Target, the UPF0349 protein lmo2392 of Listeria monocytogenes serovar 1/2a: MNPIVEFCVNNLASGADAAFAKLDADDNLDVIEYDCLTYCDLCATSLFALVDGEVVRGETAEELVANIYTFLEENPF

Starting antibody Fv: VH: QVQLVQSGAEVKKPGASVKVSCKAFGYTFTSHGMHWVRQAPGQGLEWVGWISRRSGRTNYAQKFQGRVTMTRDTSISTAYMELSRLRSDDTAVYYCARQGSGDIDLDIWGQGTMVTVSS VL: DIQMTQSPSSVSASVGDRVTIACRASESISSELNWYQQRPGKAPQLLIYAASNLQSGVPSRFSGSGSGTDFTLTINSLQPEDFATYYCQQYLEFPSTFGGGTKLEIK

This is the structural model for those sequences.
């Protein structure tokens, strides 16, 4: 089973689409978008995704991607 | 062997729409995202937008927002870009370009489709 | 949006010369930069990805370097087939943006 990376549509529109595009290319990840993840404060202040249900943040799309892969290495499923 | 083949040149009047097709050969179409890039005569490259490989999520450059629609038909391995309310400064060659593995490198490009907008 | 500035806009050089083309980002893009070659009347072709990695099939006379805001493409021992326009592209964020291009003419 692949790790699940979930993006909020509003956060994608605020700048996370480049991270989505990079992660979506990885066949070892299931990358999914939802209309709302109920993290409105995070949407307003940072880029983020849920990785197997855990919040991972970044100030840029590159930092977010790097932090997601770091999380996956430290939390293998 | 891997290639992208685009539809032929189009001549349009201002206010019309154009839909450019981009058919993929030699790879699994749903394994790669697709970007669209245009080039006005004698000018540089301008990113138009992207469509994701599986979900069909799109992101468009702001100047095209509301006028461009990117779609795909996975059953025939074809991506489309439709641009509406055309004006003379939309005259350009429009390229589809495949997103490479694991990053946003545009590793395979279509031959380009000339769209000419003139009254 | 991240602006990419290329210099020079054009250059004339002889076969065998070493040519360097610069690309500058308006803000740090780490190493999220590609280089493309476009021959007259043809679609662009990827040369370099992630600032410094040669795409498969690209001759070793091409190299890329830089990180942050300042990047270079170098062509060692220029060949007649290198007559083209070269573009850099940032992909740190959308909209992805290209430099204005550098036209290389062989003299």
């Amino acid at each position: 089973m692949n790790p699940i990376v979930e993006f909020c549509v509003n956060n994608l529109a605020s700048g996370a689409d480049a991270a989505f595009a990079k992660l979506d290319a990885d066949d070892n990840l299931d990358v999914i978008e939802y209309d709302c993840l109920t993290y409105c404060d995070l949407c307003a202040t940072s880029l983020f995704a849920l990785v197997d249900g855990e919040v991972v943040r970044g100030e840029t799309a590159e930092e977010l991607v790097a932090n997601i892969y770091t999380f996956l290495e430290e939390n293998p499923f | 062997q891997v290639q992208l083949v685009q539809s032929g040149a189009e001549v349009k009047k201002p206010g019309a729409s154009v839909k450019v097709s981009c058919k993929a050969f030699g790879y699994t179409f749903t394994s790669h995202g697709m970007h669209w890039v245009r080039q006005a005569p004698g000018q540089g490259l301008e990113w138009v937008g992207w469509i994701s490989r599986r979900s069909g999520r799109t992101n468009y450059a702001q100047k095209f927002q509301g006028r461009v629609t990117m779609t795909r038909d996975t059953s025939i391995s074809t991506a489309y870009m439709e641009l509406s309310r055309l004006r003379s400064d939309d005259t350009a060659v429009y390229y589809c370009a495949r997103q490479g593995s694991g990053d946003i490198d545009l590793d395979i490009w279509g031959q380009g489709t000339m769209v000419t907008v003139s009254s | 949006d991240i602006q990419m500035t290329q210099s020079p806009s054009s250059v004339s050089a002889s076969v065998g010369d070493r040519v360097t083309i610069a690309c500058r980002a308006s803000e740090s893009i780490s190493s999220e930069l590609n280089w493309y070659q476009q021959r007259p009347g043809k679609a662009p072709q990827l040369l370099i990805y992630a600032a410094s990695n040669l795409q498969s099939g690209v001759p070793s006379r091409f190299s890329g370097s830089g990180s942050g805001t300042d990047f270079t493409l170098t062509i060692n021992s220029l060949q007649p087939e290198d007559f083209a326009t070269y573009y850099c592209q940032q992909y740190l964020e959308f909209p992805s943006t290209f430099g204005g291009g550098t036209k290389l003419e062989i003299k």

The site is a largely acidic surface comprising a helical stretch (D17 to A25), the following loop and strand (D26 to E33), nearby V9 and L12, and a patch from T60 to Y69. Binder residues are marked VH or VL, unmarked residues belong to the target, and numbering is sequential along each chain. All structures and binding outcomes here are computed, not measured. Each variant is made from and compared with the reference, the best design so far.

## Variant 1

VH S52->R + VH R53->Y alters CDR-H2 of the starting design, which has no reliable pose to supply contacts. Does predicted binding go up, go down or stay flat?

Result: Down. The pose remains uncertain, so contacts offer no explanation.

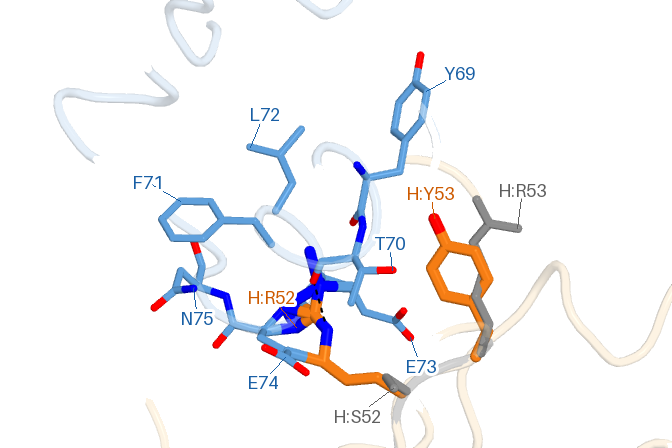
VH S52->R + VH R53->Y near Y69 to N75, with the old binder overlaid on the new pose (old side chains gray, new orange, target blue). Throughout, dashed lines are the polar contacts of just the one model drawn; the discussion ignores those that don't recur across predictions.

## Variant 2

Would VH N59->K + VH G102->W, again at positions without known contacts, be expected to bind less well than the reference?

Result: Yes, weaker binding is expected. No dependable pose emerges to show why.

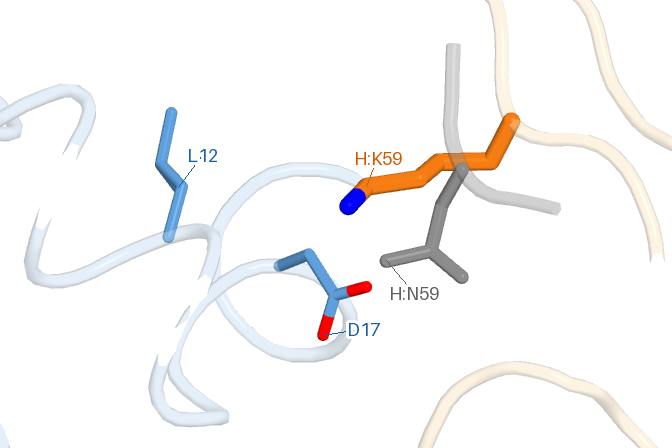
VH N59->K beside L12 and D17.

## Variant 3

VH R57->Y + VH G102->I changes CDR-H2 and CDR-H3 of the still unplaced starting design. Classify predicted binding as increased, decreased or unchanged.

Result: Increased, and this becomes the reference. A defined pose appears, with VH Y57 against L12, D17, F20 and E33 and hydrogen bonded to D17. VH I102 rests on K22 and Y69. Added nonpolar contact probably helps, though this pair alone cannot show which substitution matters.

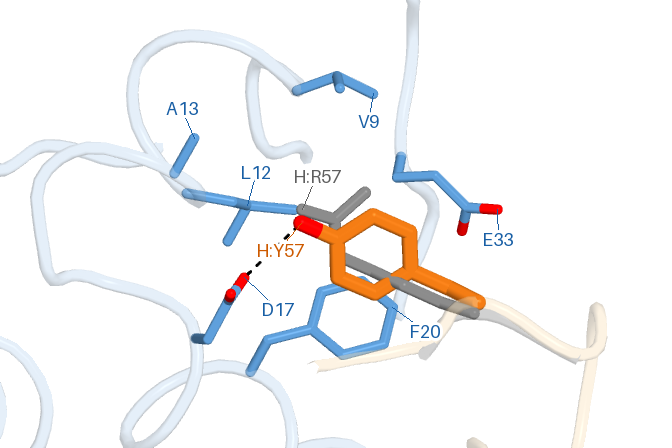
VH R57->Y among L12, D17, F20 and E33.

## Variant 4

VH G33->N adds a side chain at a CDR-H1 position with no consistent target contact. Tag the prediction as better, worse or tie.

Result: Probably worse. VH N33 hydrogen bonds to the A21 backbone, and VH W50 and VH S52 gain bonds to D17 and D24 respectively. However, VH R53 loses packing and a backbone bond with D24, and VH Y57 loses its bond to D17. Filling this space may unsettle CDR-H2.

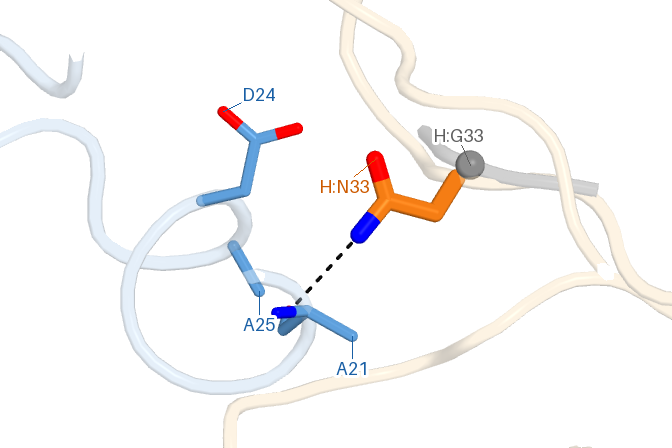
VH G33->N near A21, D24 and A25.

## Variant 5

VH W50->K + VL F94->E replaces two aromatics, the first touching F20 and A21, the second D17, A18 and A21. Is modelled binding up, down or flat?

Result: Far down. The binder can no longer be placed reliably. Charged groups probably suit the nonpolar patch around A21 poorly, although their separate effects are unknown.

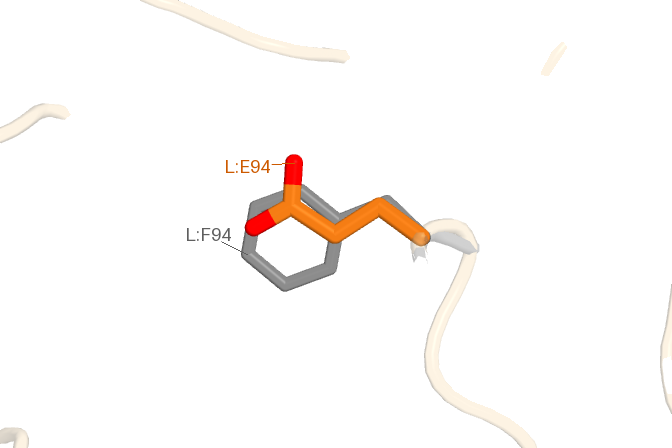
VL F94->E, with the old binder overlaid on the new pose.

## Variant 6

VH Y57->R reverts the tyrosine that contacts L12, F20 and E33 and bonds to D17. Is weaker binding predicted?

Result: No, comparable binding is predicted, and the reference keeps tyrosine. Arginine covers the same residues and forms salt bridges with D17 and E33, while hydrogen bonds from VH S55 to E33 and VL S30 to E62 disappear. Either side chain seems to serve, which points to VH I102 as the source of the earlier gain.

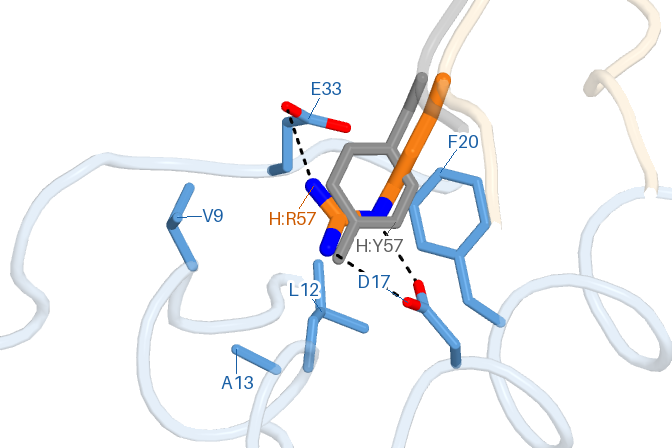
VH Y57->R among L12, D17, F20 and E33.

## Variant 7

VH I102->G removes the side chain lying on K22 and Y69. Is predicted binding increased, decreased or unchanged?

Result: Decreased. Glycine only grazes A25, and VL F94 loses A18. New contacts elsewhere, including VH I104 with A21, do not compensate. Isoleucine likely contributes by covering the hydrocarbon stem of K22 and the ring of Y69.

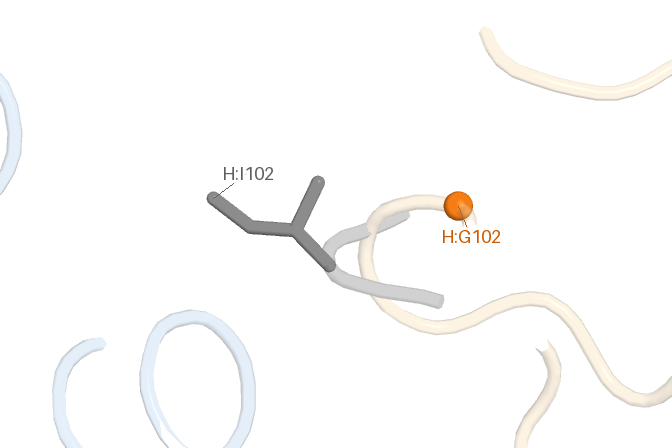
VH I102->G, with the old binder overlaid on the new pose.

## Variant 8

VL L92->F enlarges a CDR-L3 residue that touches E62 and bonds through its backbone to K22. Is the prediction better, worse or a tie?

Result: Better, and the substitution is carried forward. VL F92 spans T60 and E62. The broader ring contact apparently outweighs losing both the K22 bond and the bond from VL S30 to E62.

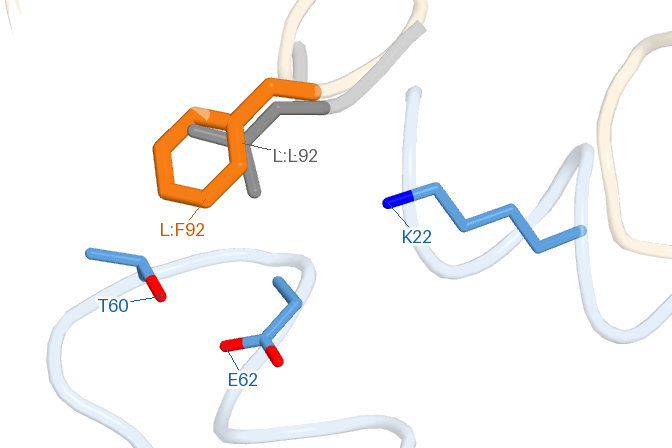
VL L92->F near K22, T60 and E62.

## Variant 9

VL F94->Y adds a hydroxyl to the CDR-L3 ring lying against D17, A18 and A21. Answer up, down or flat for computed binding.

Result: Down, by a large margin. Tyrosine keeps the same neighbours, while VH R54 loses its D30 salt bridge and gains contacts with D24. Burying a hydroxyl may be costly, but the contacts do not fully explain so large a drop.

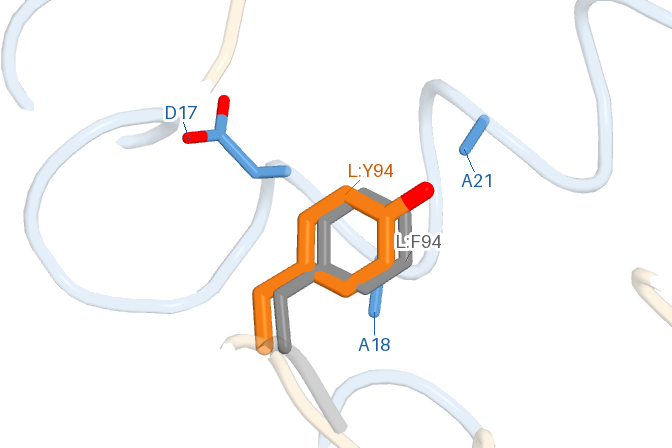
VL F94->Y beside D17, A18 and A21.

## Variant 10

VH R54->F replaces a CDR-H2 arginine that forms salt bridges with D24 and D30 and bonds to the backbones of D26 and L29. Should poorer binding be expected?

Result: Yes, much poorer binding is expected, with no trustworthy pose. Phenylalanine offers neither the charge nor the hydrogen bond donors that this acidic loop appears to need.

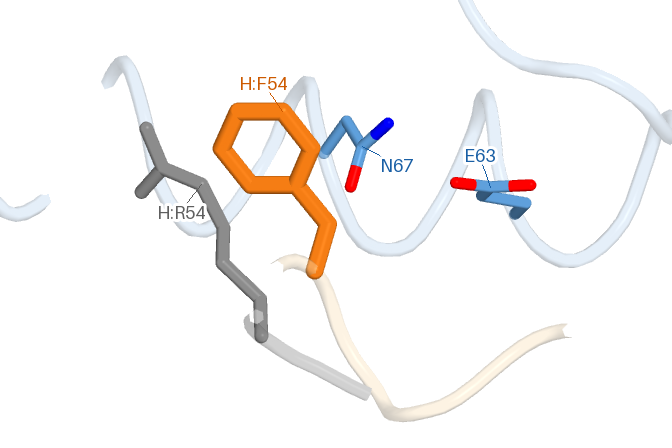
VH R54->F near E63 and N67, with the old binder overlaid on the new pose.

## Variant 11

VH R53->L + VH R54->I removes that same arginine and its neighbour, which hydrogen bonds with D24 and pairs with D27. Classify modelled binding as increased, decreased or unchanged.

Result: Greatly decreased. The pose becomes uncertain, plausibly because aliphatic side chains leave the loop's carboxylates without partners.

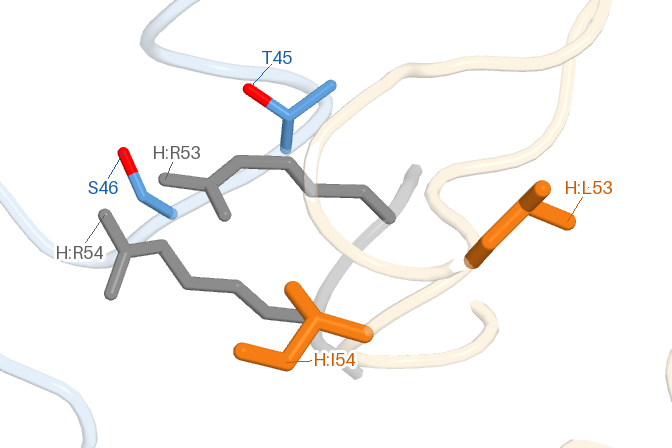
VH R53->L + VH R54->I near T45 and S46, with the old binder overlaid on the new pose.

## Variant 12

VH R54->V + VH Q99->W changes the partner of D24 and D30 along with a CDR-H3 glutamine bonded to the A21 backbone. Tag the prediction: better, worse or tie?

Result: Far worse, without a reliable pose. Lost charge, added bulk or both could be responsible.

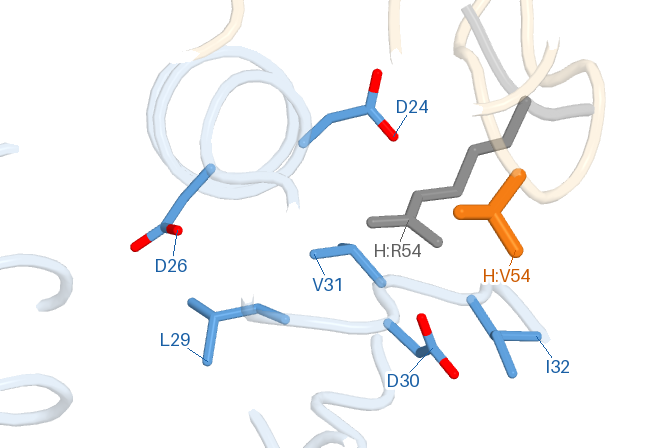
VH R54->V near D24, D26, L29 and D30.

## Variant 13

VH N59->A + VL E93->V replaces a CDR-H2 asparagine hydrogen bonded to D17 and a CDR-L3 glutamate that just brushes A18. Does predicted binding move up, move down or stay flat?

Result: Up, and both substitutions join the reference. VH A59 still touches D17, and VL V93 remains marginal. VH W50 gains contact with D24, while VH Y57 loses its D17 bond. Removing a negative charge near an acidic target may help, but neither substitution is tested alone.

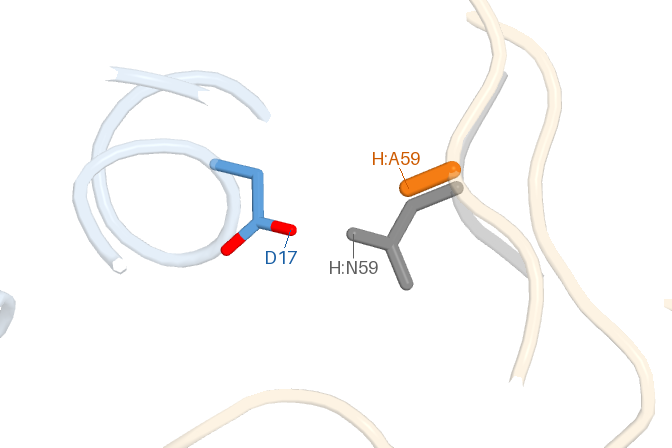
VH N59->A beside D17.

## Variant 14

VH S52->F + VL S30->R enlarges two serines. The first lightly touches D24, and the second, in CDR-L1, bonds to E62 again in this reference. Would weaker binding be predicted?

Result: Yes, far weaker binding is predicted, and the pose is unresolved. Crowding at VH 52 is one possible cause, and disruption near E62 another.

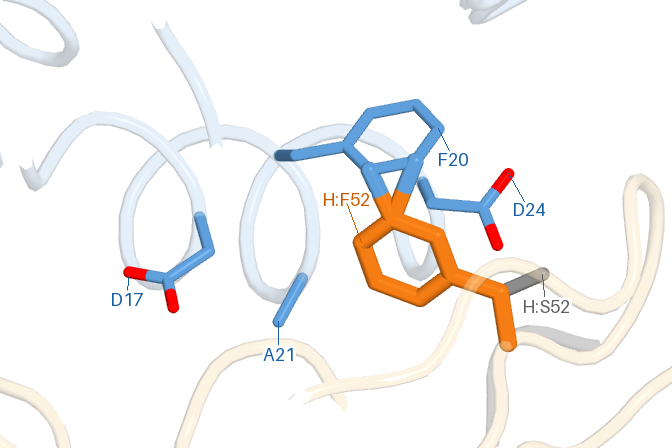
VH S52->F near D17, F20, A21 and D24.

## Variant 15

VH S52->H + VH I104->Y puts rings in place of the serine near D24 and a CDR-H3 isoleucine resting on K22. Is computed binding increased, decreased or unchanged?

Result: Sharply decreased, with no dependable placement. Either ring may be too bulky to fit against the helix.

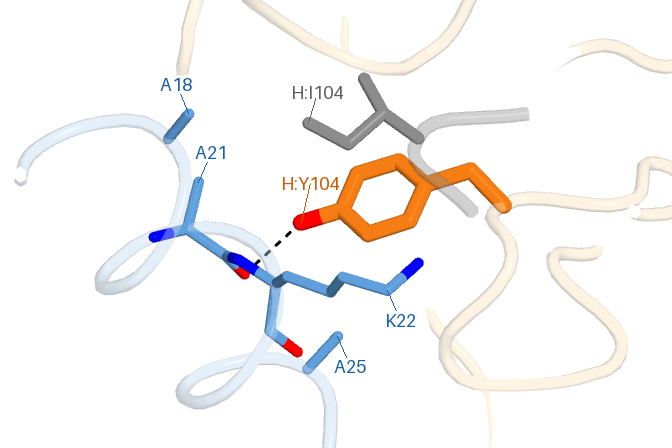
VH I104->Y near A18, A21, K22 and A25.

## Variant 16

VH R54->K + VL Y91->H changes the arginine now engaging D30 and the L29 backbone, plus a CDR-L3 tyrosine lying against K22. Which tag fits the prediction: better, worse or tie?

Result: Much worse. Lysine keeps both interactions and VL H91 hydrogen bonds to K22, but VH I102 loses K22 and Y69, and VH W50 loses D24. Polar bonds may be a poor exchange for packing around K22, though either substitution could cause the loss.

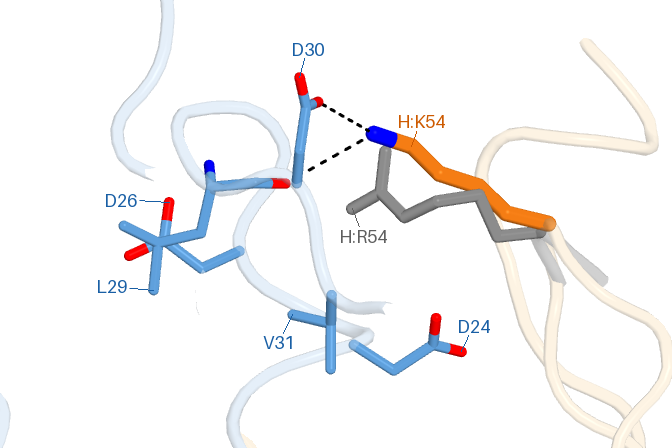
VH R54->K near D24, D26, L29 and D30.

## Variant 17

VH Q99->Y replaces only the glutamine bonded to the A21 backbone. Is predicted binding up, down or flat?

Result: Steeply down, leaving no clear pose. A rigid ring probably cannot fit where the slender amide reaches the helix.

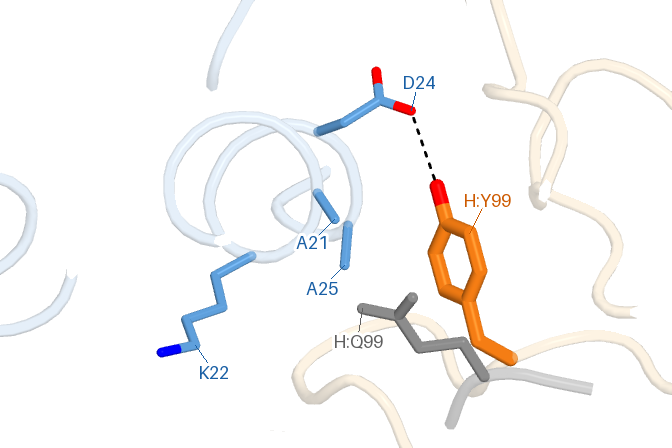
VH Q99->Y near A21, K22, D24 and A25.

## Variant 18

VH R53->Y replaces only the arginine engaging D24 and D27. Would this variant be expected to bind less well than the reference?

Result: Yes, a large loss is predicted, and the placement is uncertain. This arginine evidently matters in its own right, likely through charge pairing that tyrosine cannot supply.

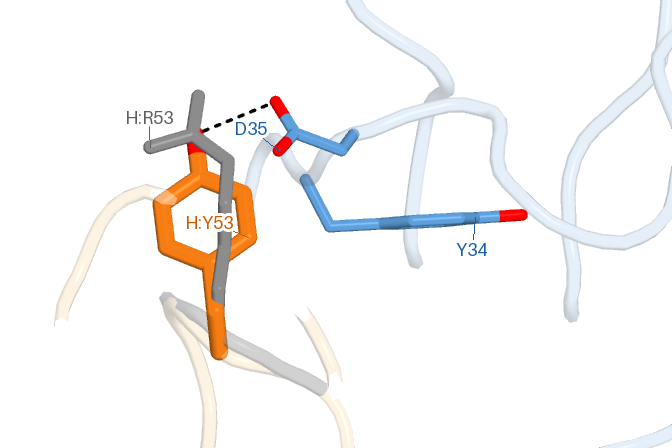
VH R53->Y near Y34 and D35, with the old binder overlaid on the new pose.

## Variant 19

VH W50->I + VH S55->N changes the CDR-H2 tryptophan covering F20, A21 and D24 and the serine bonded to E33. Classify predicted binding as increased, decreased or unchanged.

Result: Strongly decreased, with no settled pose. Isoleucine may cover too little of the helix, although disturbing the E33 bond could also contribute.

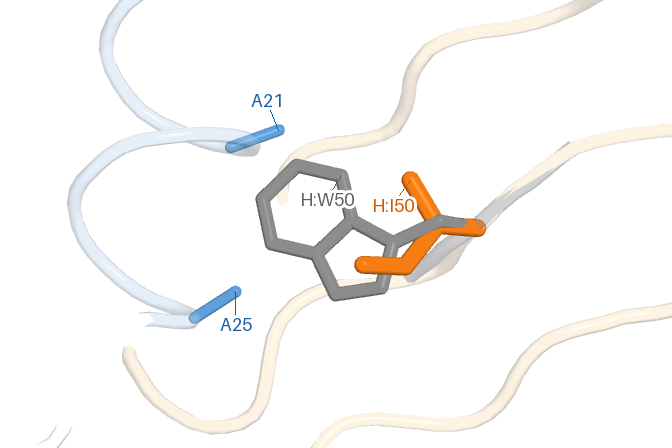
VH W50->I near A21 and A25, with the old binder overlaid on the new pose.

## The final design and what the target favors

Variant 13 is the best overall and is predicted to bind far better than the start. It carries VH R57->Y + VH N59->A + VH G102->I + VL L92->F + VL E93->V.

Final sequence: VH: QVQLVQSGAEVKKPGASVKVSCKAFGYTFTSHGMHWVRQAPGQGLEWVGWISRRSGYTAYAQKFQGRVTMTRDTSISTAYMELSRLRSDDTAVYYCARQGSIDIDLDIWGQGTMVTVSS VL: DIQMTQSPSSVSASVGDRVTIACRASESISSELNWYQQRPGKAPQLLIYAASNLQSGVPSRFSGSGSGTDFTLTINSLQPEDFATYYCQQYFVFPSTFGGGTKLEIK

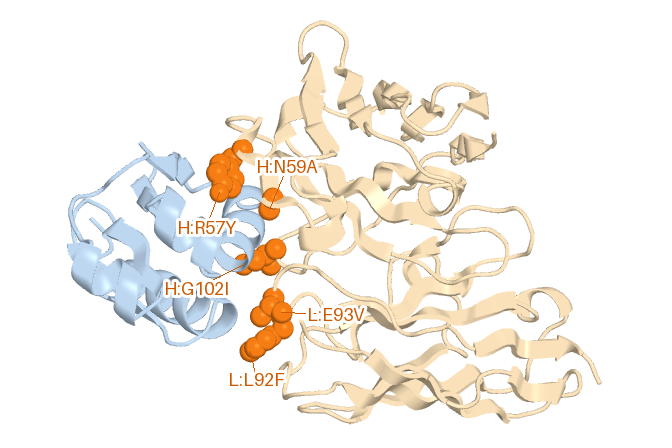
The final complex, with the target pale blue, the binder pale orange and side chains that differ from the start as orange spheres.

The predictions favor arginines at VH 53 and VH 54 facing the acidic stretch from D24 to D30. Over the helix around A21, they favor aromatic cover from VH W50 and VL F94, with VH Q99 reaching the backbone. VH I102, VH I104 and VL Y91 pack around K22, which also pairs with VL E32, while VL F92 covers T60 and E62. Single substitutions support VH R53, VH R54, VH Q99, VH I102, VL F92 and VL F94 most directly.

VH 57 accepts tyrosine or arginine, and alanine at VH 59 is favored together with valine at VL 93. The predictions argue against replacing either key arginine with an uncharged residue, adding a hydroxyl at VL 94 or placing a ring at VH 99. Less certainly, they favor keeping VH 33 and VH 52 small and keeping charges off the patch around A21.